The binder covered a largely nonpolar surface on a TonB C-terminal domain-containing protein from Ignavibacteriales, where a short helix, the edge of a sheet and a proline-containing loop came together.

Target: MKNSFYSLLFFFLCLGVSGFAQEEKLDKYPEPVGGIEAMIKNVVYPVSAKEVGIQGKVLVKTIIDENGNVVETEIIESVNADCDKAAMDAIKKTKFTPGIKDNKPVKSEVTIPVMFKLS

Starting nanobody: QVQLQESGGGLVQPGGSLRLSCAASGFTFSNMEVGWFRQAPGKEREFVAASLVIYNDTNYADSVKGRFTISTDNAKNTVYLQMNSLNSGDTAVYYCAAQSWFRHKVNDPEDYQYWGQGTQVTVSS

Predicted starting complex, target first:
């Protein structure tokens, strides 16, 4: 009886589809055109946050397409609403090199840290 | 190509100090997170310290906090590990490593793309 064989096959297929699949490593990750400093120049420290001394690191999950364009952003670690928006706006203004896998540009996901630090 | 070269290892007495250096070439230093890992005989490679260079954002393993300090010299494209109050538990091969600045898993060696050859640190009485 071959029932256990089919059960194992279904189990592996379900794991592969569940979204718990291990993220593949890229050969090259996206990088800001003009360097990280070019992205940092787009960050506007919100006046409201600066006045009360709010600091921290926003982590932005960012989808970058095969042409190096930012097509999606999502906050995964927040500072506050104004800093989070400033971080996403800065990333959206930034042109990137695309991620590379097997010598081809690919749509890729990266987590971009944006630091809000006084002085 | 990216290359990392450690130096500064050696033999030191308990309570002593050493400074490790890691010279980097082949990348824009500010675009990287650079860190130190160590491996004692018979143990897995473990995280020691890292710096997200552009932000000077540093992280330390609990076992070295307050004793070790990571720092950078951008003009020399070099990262340092100042190790104070050394004890026998610090005996290991120390490796310099680098990864892209937007990889947020600072303590996972599988995320680091580039590695040096290692330098031996031995703390013996």
């Amino acid at each position: 009886m071959k029932n256990s064989f089919y059960s194992l096959l279904f189990f592996f297929l379900c794991l592969g589809v569940s979204g718990f699949a291990q993220e593949e490593k890229l050969d090259k990750y996206p990088e800001p055109v003009g360097g990280i400093e070019a992205m940092i120049k787009n960050v506007v420290y919100p006046v409201s946050a600066k006045e009360v001394g709010i600091q921290g690191k926003v982590l932005v999950k960012t989808i970058i397409d095969e042409n190096g364009n930012v097509v999606e952003t999502e906050i995964i670690e927040s500072v506050n609403a104004d800093c989070d928006k400033a971080a996403m706006d800065a990333i959206k203004k930034t042109k990137f090199t695309p991620g590379i896998k097997d010598n081809k540009p690919v749509k890729s996901e990266v987590t971009i840290p944006v630091m809000f630090k006084l002085s | 190509q990216v290359q990392l070269q450690e130096s500064g290892g050696g033999l030191v007495q308990p309570g002593g100090s050493l400074r490790l250096s890691c010279a980097a070439s082949g990348f824009t230093f500010s675009n990287m997170e650079v860190g130190w890992f160590r491996q004692a005989p018979g143990k897995e490679r473990e995280f020691v310290a890292a710096s997200l260079v552009i932000y000077n954002d540093t992280n330390y393993a609990d076992s070295v906090k307050g004793r070790f300090t990571i720092s950078t010299d951008n003009a020399k494209n070099t990262v340092y590990l100042q190790m104070n109050s050394l004890n026998s538990g610090d005996t290991a091969v120390y490796y310099c490593a680098a990864q892209s600045w937007f990889r947020h898993k600072v303590n996972d060696p599988e995320d680091y793309q580039y590695w040096g050859q290692g330098t031996q640190v031995t703390v013996s009485s």

Residues are numbered sequentially along each chain, not by an antibody convention. All structures and binding outcomes were computed, not measured. Each design was made from the best one so far, called the reference, and compared with it.

## Design 1: S30R, I54N, Y55W

In the starting binder, S30 grazed target I36 and I54 packed against it. Y55 lay on target I40, P113 and M115 and hydrogen-bonded to the P113 backbone. Together, the mutations were predicted to bind far less tightly. R30 formed a salt bridge with target E37, but N54 made no steady contact, and W55 kept its packing without the hydrogen bond. Either loss may have contributed.

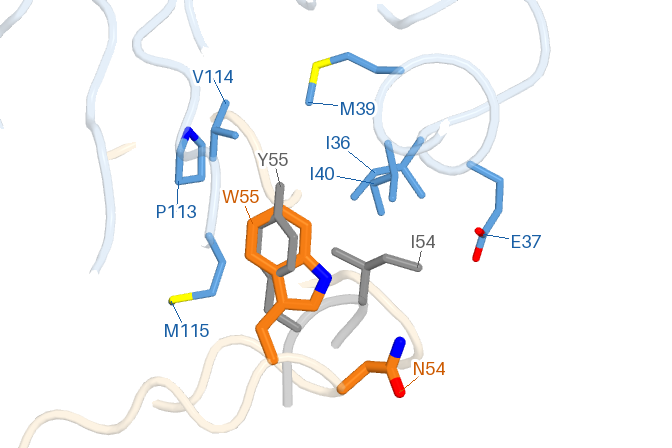
Y55W and I54N near target I36, I40, P113 and M115, with old side chains gray, new ones orange and target residues blue. Dashes in these pictures mark polar contacts in a single prediction; the text goes by what most predictions agree on, which may be fewer bonds.

## Design 2: I54F

Binder I54, in CDR2, touched helix residue I36 of the target. With phenylalanine there, the computed outcome was essentially no change. The ring also reached target E37 and I40, so wider coverage did not by itself bring a gain.

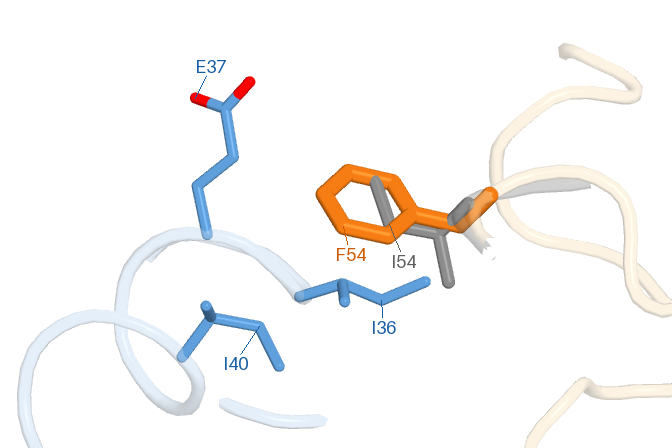
I54F beside target I36, E37 and I40.

## Design 3: L52Y

Binder L52 rested on target P113. The tyrosine variant was classed as reducing predicted affinity. Y52 still packed on that proline and found no new partner, suggesting that its extra bulk was a burden.

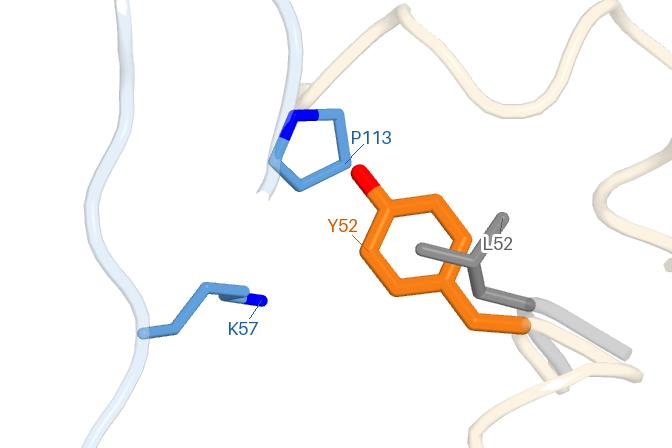
L52Y beside target K57 and P113.

## Design 4: Y55F

This mutation removed the hydroxyl through which binder Y55 bonded to the target's P113 backbone. Binding was expected to weaken. F55 stayed on target P113 and M115 but lost both the hydrogen bond and the contact with I40. The hydroxyl probably helped seat the ring.

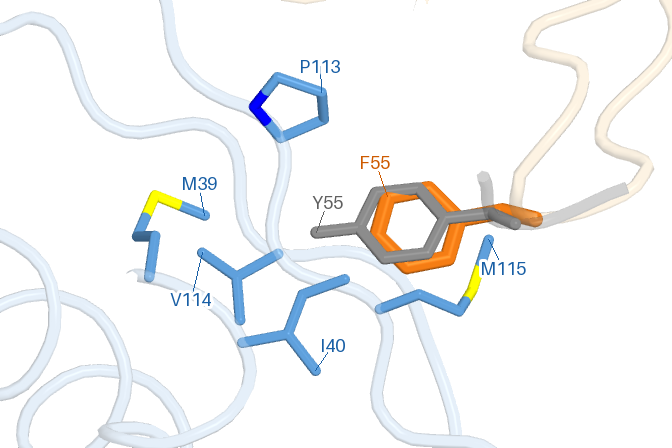
Y55F among target I40, P113 and M115.

## Design 5: F102M

Binder F102, in CDR3, lay against target P30, E31, P32, V110 and I112. The methionine variant was predicted to bind more tightly and became the reference. M102 kept P30, V110 and I112, reached target F96, and made a backbone-to-backbone hydrogen bond with target T111. Nearby, binder S100, W101 and H104 gained contacts with target Y29, E31 and K57, respectively. A flexible side chain may have let the loop settle closer to the strand than a rigid ring allowed.

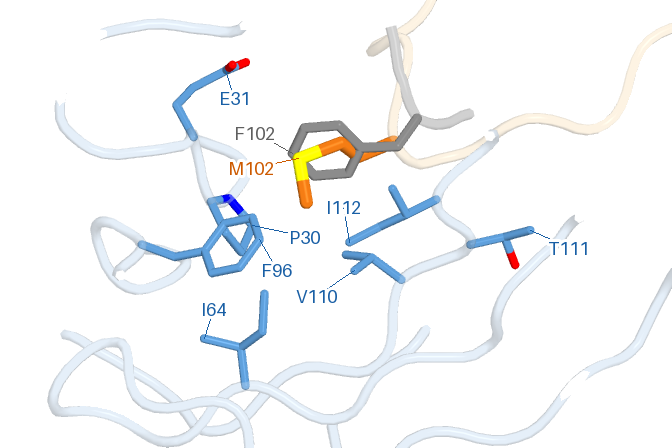
F102M among target P30, F96, V110, T111 and I112.

## Design 6: Y55Q

Glutamine replaced binder Y55, whose ring covered target I40, P113 and M115. The modelled outcome was a large decline in binding. Q55 hydrogen-bonded to the backbone at target P113 and M115 but no longer packed on I40 or P113. Polar bonding apparently could not substitute for the ring.

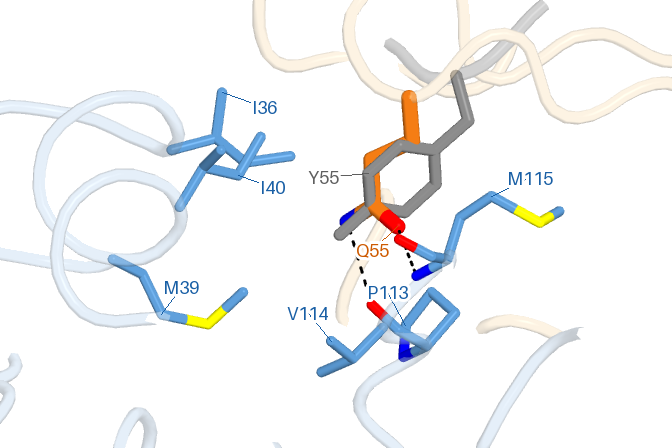
Y55Q among target I40, P113 and M115.

## Design 7: H104S

Binder H104 hydrogen-bonded to target K57 and packed on K57, L59 and P113. Its replacement by serine was predicted to be about neutral. S104 merely brushed target T111, so the histidine's contacts seemed dispensable.

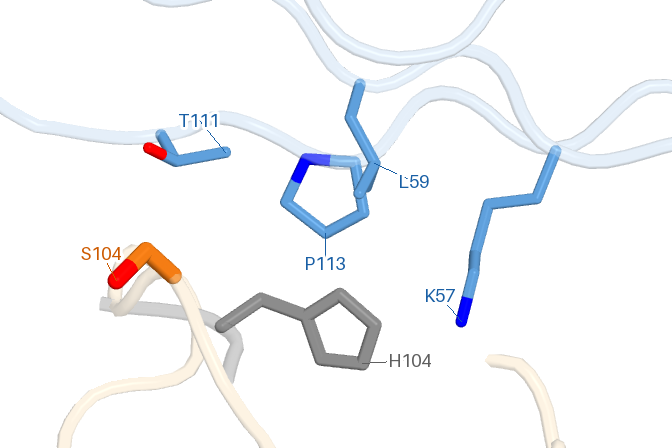
H104S near target K57, L59, T111 and P113.

## Design 8: S30T, L52Y, Y112N

Binder S30 lightly touched target I36, L52 sat on P113, and Y112 made a backbone hydrogen bond to K25. With all three mutated, binding was expected to weaken greatly. The binder shifted, leaving T30 and Y52 with glancing contacts and N112 with no steady one. Binder Y55 lost its packing on target P113, and binder D57 its salt bridge to target K57. L52Y had been unfavorable alone, but its share here was uncertain.

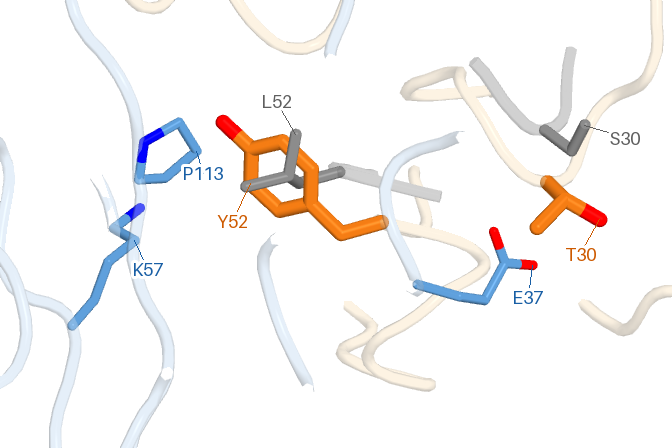
L52Y and S30T near target E37, K57 and P113.

## Design 9: Q113D

Binder Q113 packed against target Y29. The aspartate variant was predicted to bind about as tightly as the reference. D113 only skimmed target K25 and Y29, suggesting that the original contact contributed little.

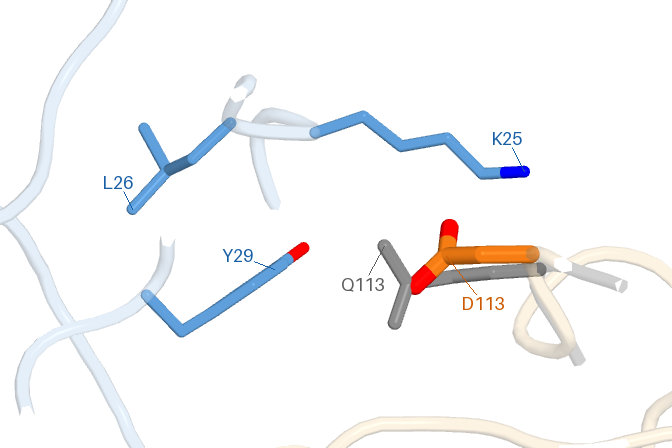
Q113D near target K25 and Y29.

## Design 10: W101F, V106P, D111K

Binder W101 hydrogen-bonded to target E31 and packed on P32, I36, M39, I112 and P113. Binder V106 had no steady contact, and D111 grazed target K25. The computed outcome was improved binding, and this design became the reference. F101 retained I36, M39 and P113, while P106 made no lasting contact. Binder K111 and R103 both formed salt bridges with target E23. Charge pairing, a smaller ring or a stiffer loop might each have helped, but none was tested alone.

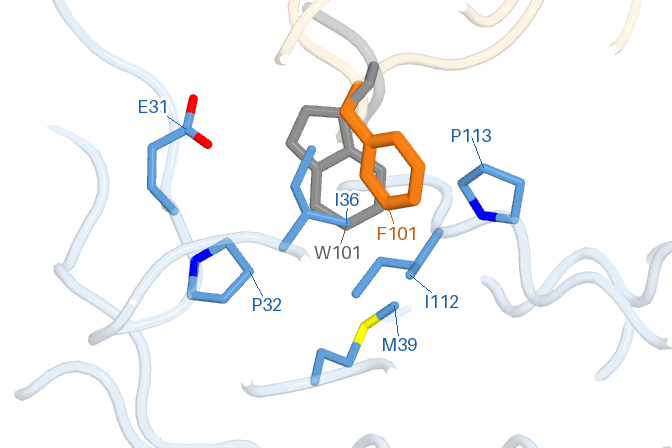
W101F among target P32, I36, M39 and P113.

## Design 11: Y55F

In the new reference, binder Y55 packed on target I40, P113, V114 and M115 and still bonded to the P113 backbone. Phenylalanine was classed as lowering predicted affinity. F55 kept most of the packing, this time including I40, but lacked the hydrogen bond, and binder R103 lost its bridge to target E23. The repeated decline pointed to the hydroxyl.

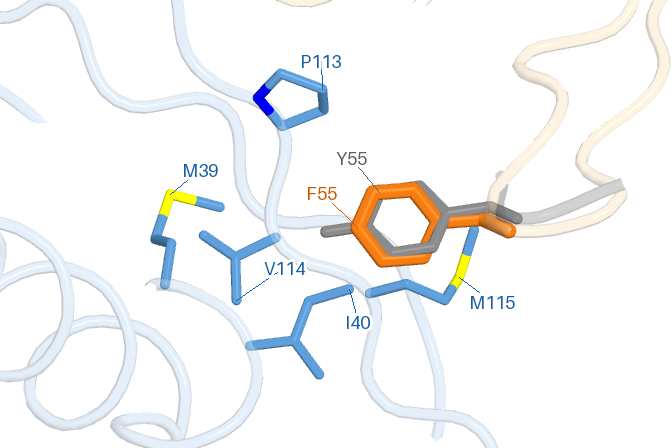
Y55F beside target I40, P113, V114 and M115.

## Design 12: L52Y, I54T, S100D

Binder L52 touched target P113, I54 packed on I36 and I40, and S100 hydrogen-bonded to E31. With these mutations, binding was expected to weaken sharply. Y52 remained on P113, T54 lost I40, and D100 placed a negative charge beside target E31. Repulsion, reduced packing and bulk at binder position 52 were all plausible causes.

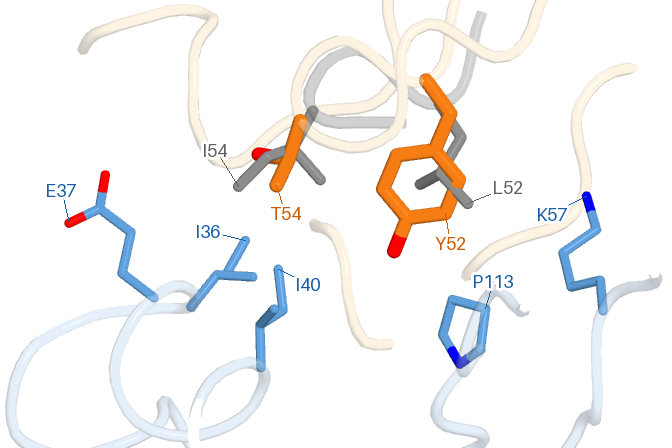
I54T and L52Y near target I36, I40 and P113.

## Design 13: L52F

Phenylalanine replaced the binder leucine resting on target P113. This variant was predicted to bind much less tightly. F52 kept P113 and added target I36, so the contacts did not explain the decline. Since tyrosine also fared poorly, the site probably suited aromatic rings less well than leucine.

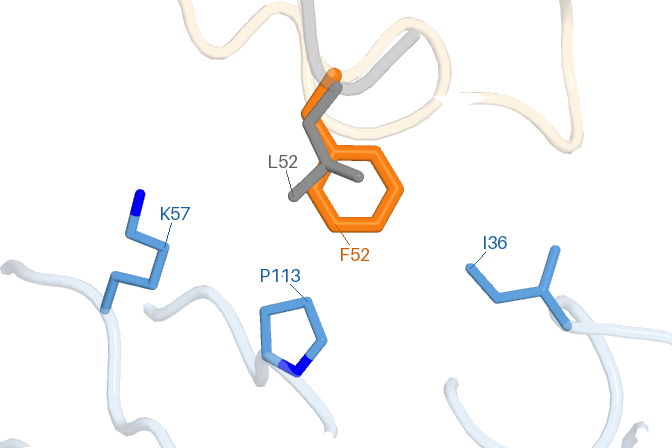
L52F near target I36, K57 and P113.

## Design 14: E110D

Binder E110 made only faint contact with target K25. Shortening it to aspartate left modelled binding about unchanged. D110 kept the charge and the same faint contact, as might be expected at the interface's rim.

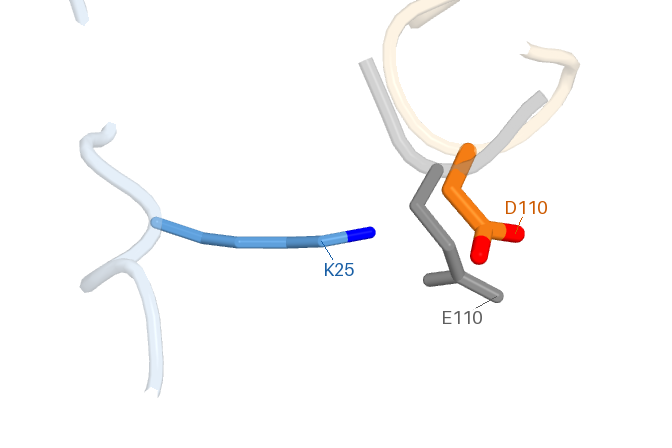
E110D beside target K25.

## Design 15: S30N, I54F, Q99M

Binder S30 and Q99 had no steady target contacts, while I54 packed on target I36 and I40. The combination was classed as enhancing predicted affinity and became the reference. F54 added target E37, N30 brushed I36 and E37, and M99 made no steady contact. Binder N31 gained a hydrogen bond to the target's I36 backbone and binder Y55 packed on I36, although the bridge from binder R103 to target E23 disappeared. A closer fit around the helix was a plausible reason. I54F alone had been neutral in the starting binder, so no single mutation could be credited.

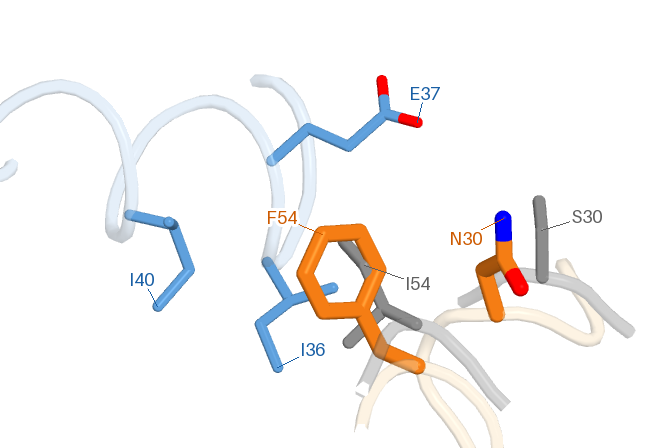
I54F and S30N beside target I36, E37 and I40.

## Design 16: D57N

Binder D57 formed a salt bridge with target K57 and packed on M115. With asparagine, binding was expected to persist about unchanged. N57 kept M115 but lost the bridge, and binder F54 lost target I40. The charge pair apparently added little.

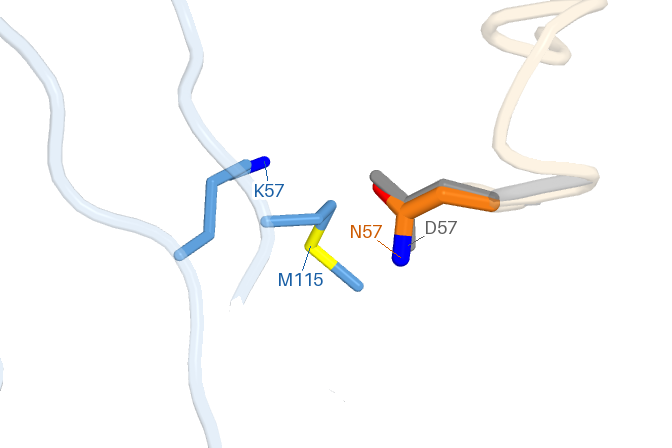
D57N beside target K57 and M115.

## What the predictions favored

The best design overall was design 15, which carried S30N, I54F, Q99M, W101F, F102M, V106P and D111K. Its interface was modelled with confidence, and its predicted binding was far better than that of the starting nanobody.

Final nanobody: QVQLQESGGGLVQPGGSLRLSCAASGFTFNNMEVGWFRQAPGKEREFVAASLVFYNDTNYADSVKGRFTISTDNAKNTVYLQMNSLNSGDTAVYYCAAMSFMRHKPNDPEKYQYWGQGTQVTVSS

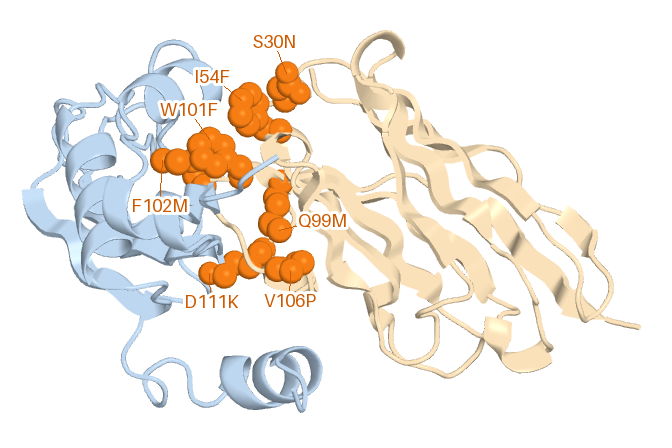
The final complex, with the target pale blue, the binder pale orange and side chains that differ from the start as orange spheres.

The predictions favored nonpolar coverage of the target's helix and strand, secured by hydrogen bonds to its backbone. At binder position 55 they favored tyrosine, which supplied both a ring for target I40, P113 and M115 and a hydroxyl for the P113 backbone. At 102 they preferred flexible methionine to phenylalanine, reaching target F96, V110 and I112 while the main chain paired with T111. Leucine suited position 52, and isoleucine or phenylalanine suited 54. At 101, either tryptophan or phenylalanine covered target I36, M39 and P113.

Binder positions 57, 104, 110 and 113 tolerated the substitutions tried. The clearest changes to avoid were an aromatic ring at 52 and the loss of either ring or hydroxyl at 55. Polar residues at 54 and an acid at 100, beside target E31, were also suspect, although they appeared only in combination with other mutations.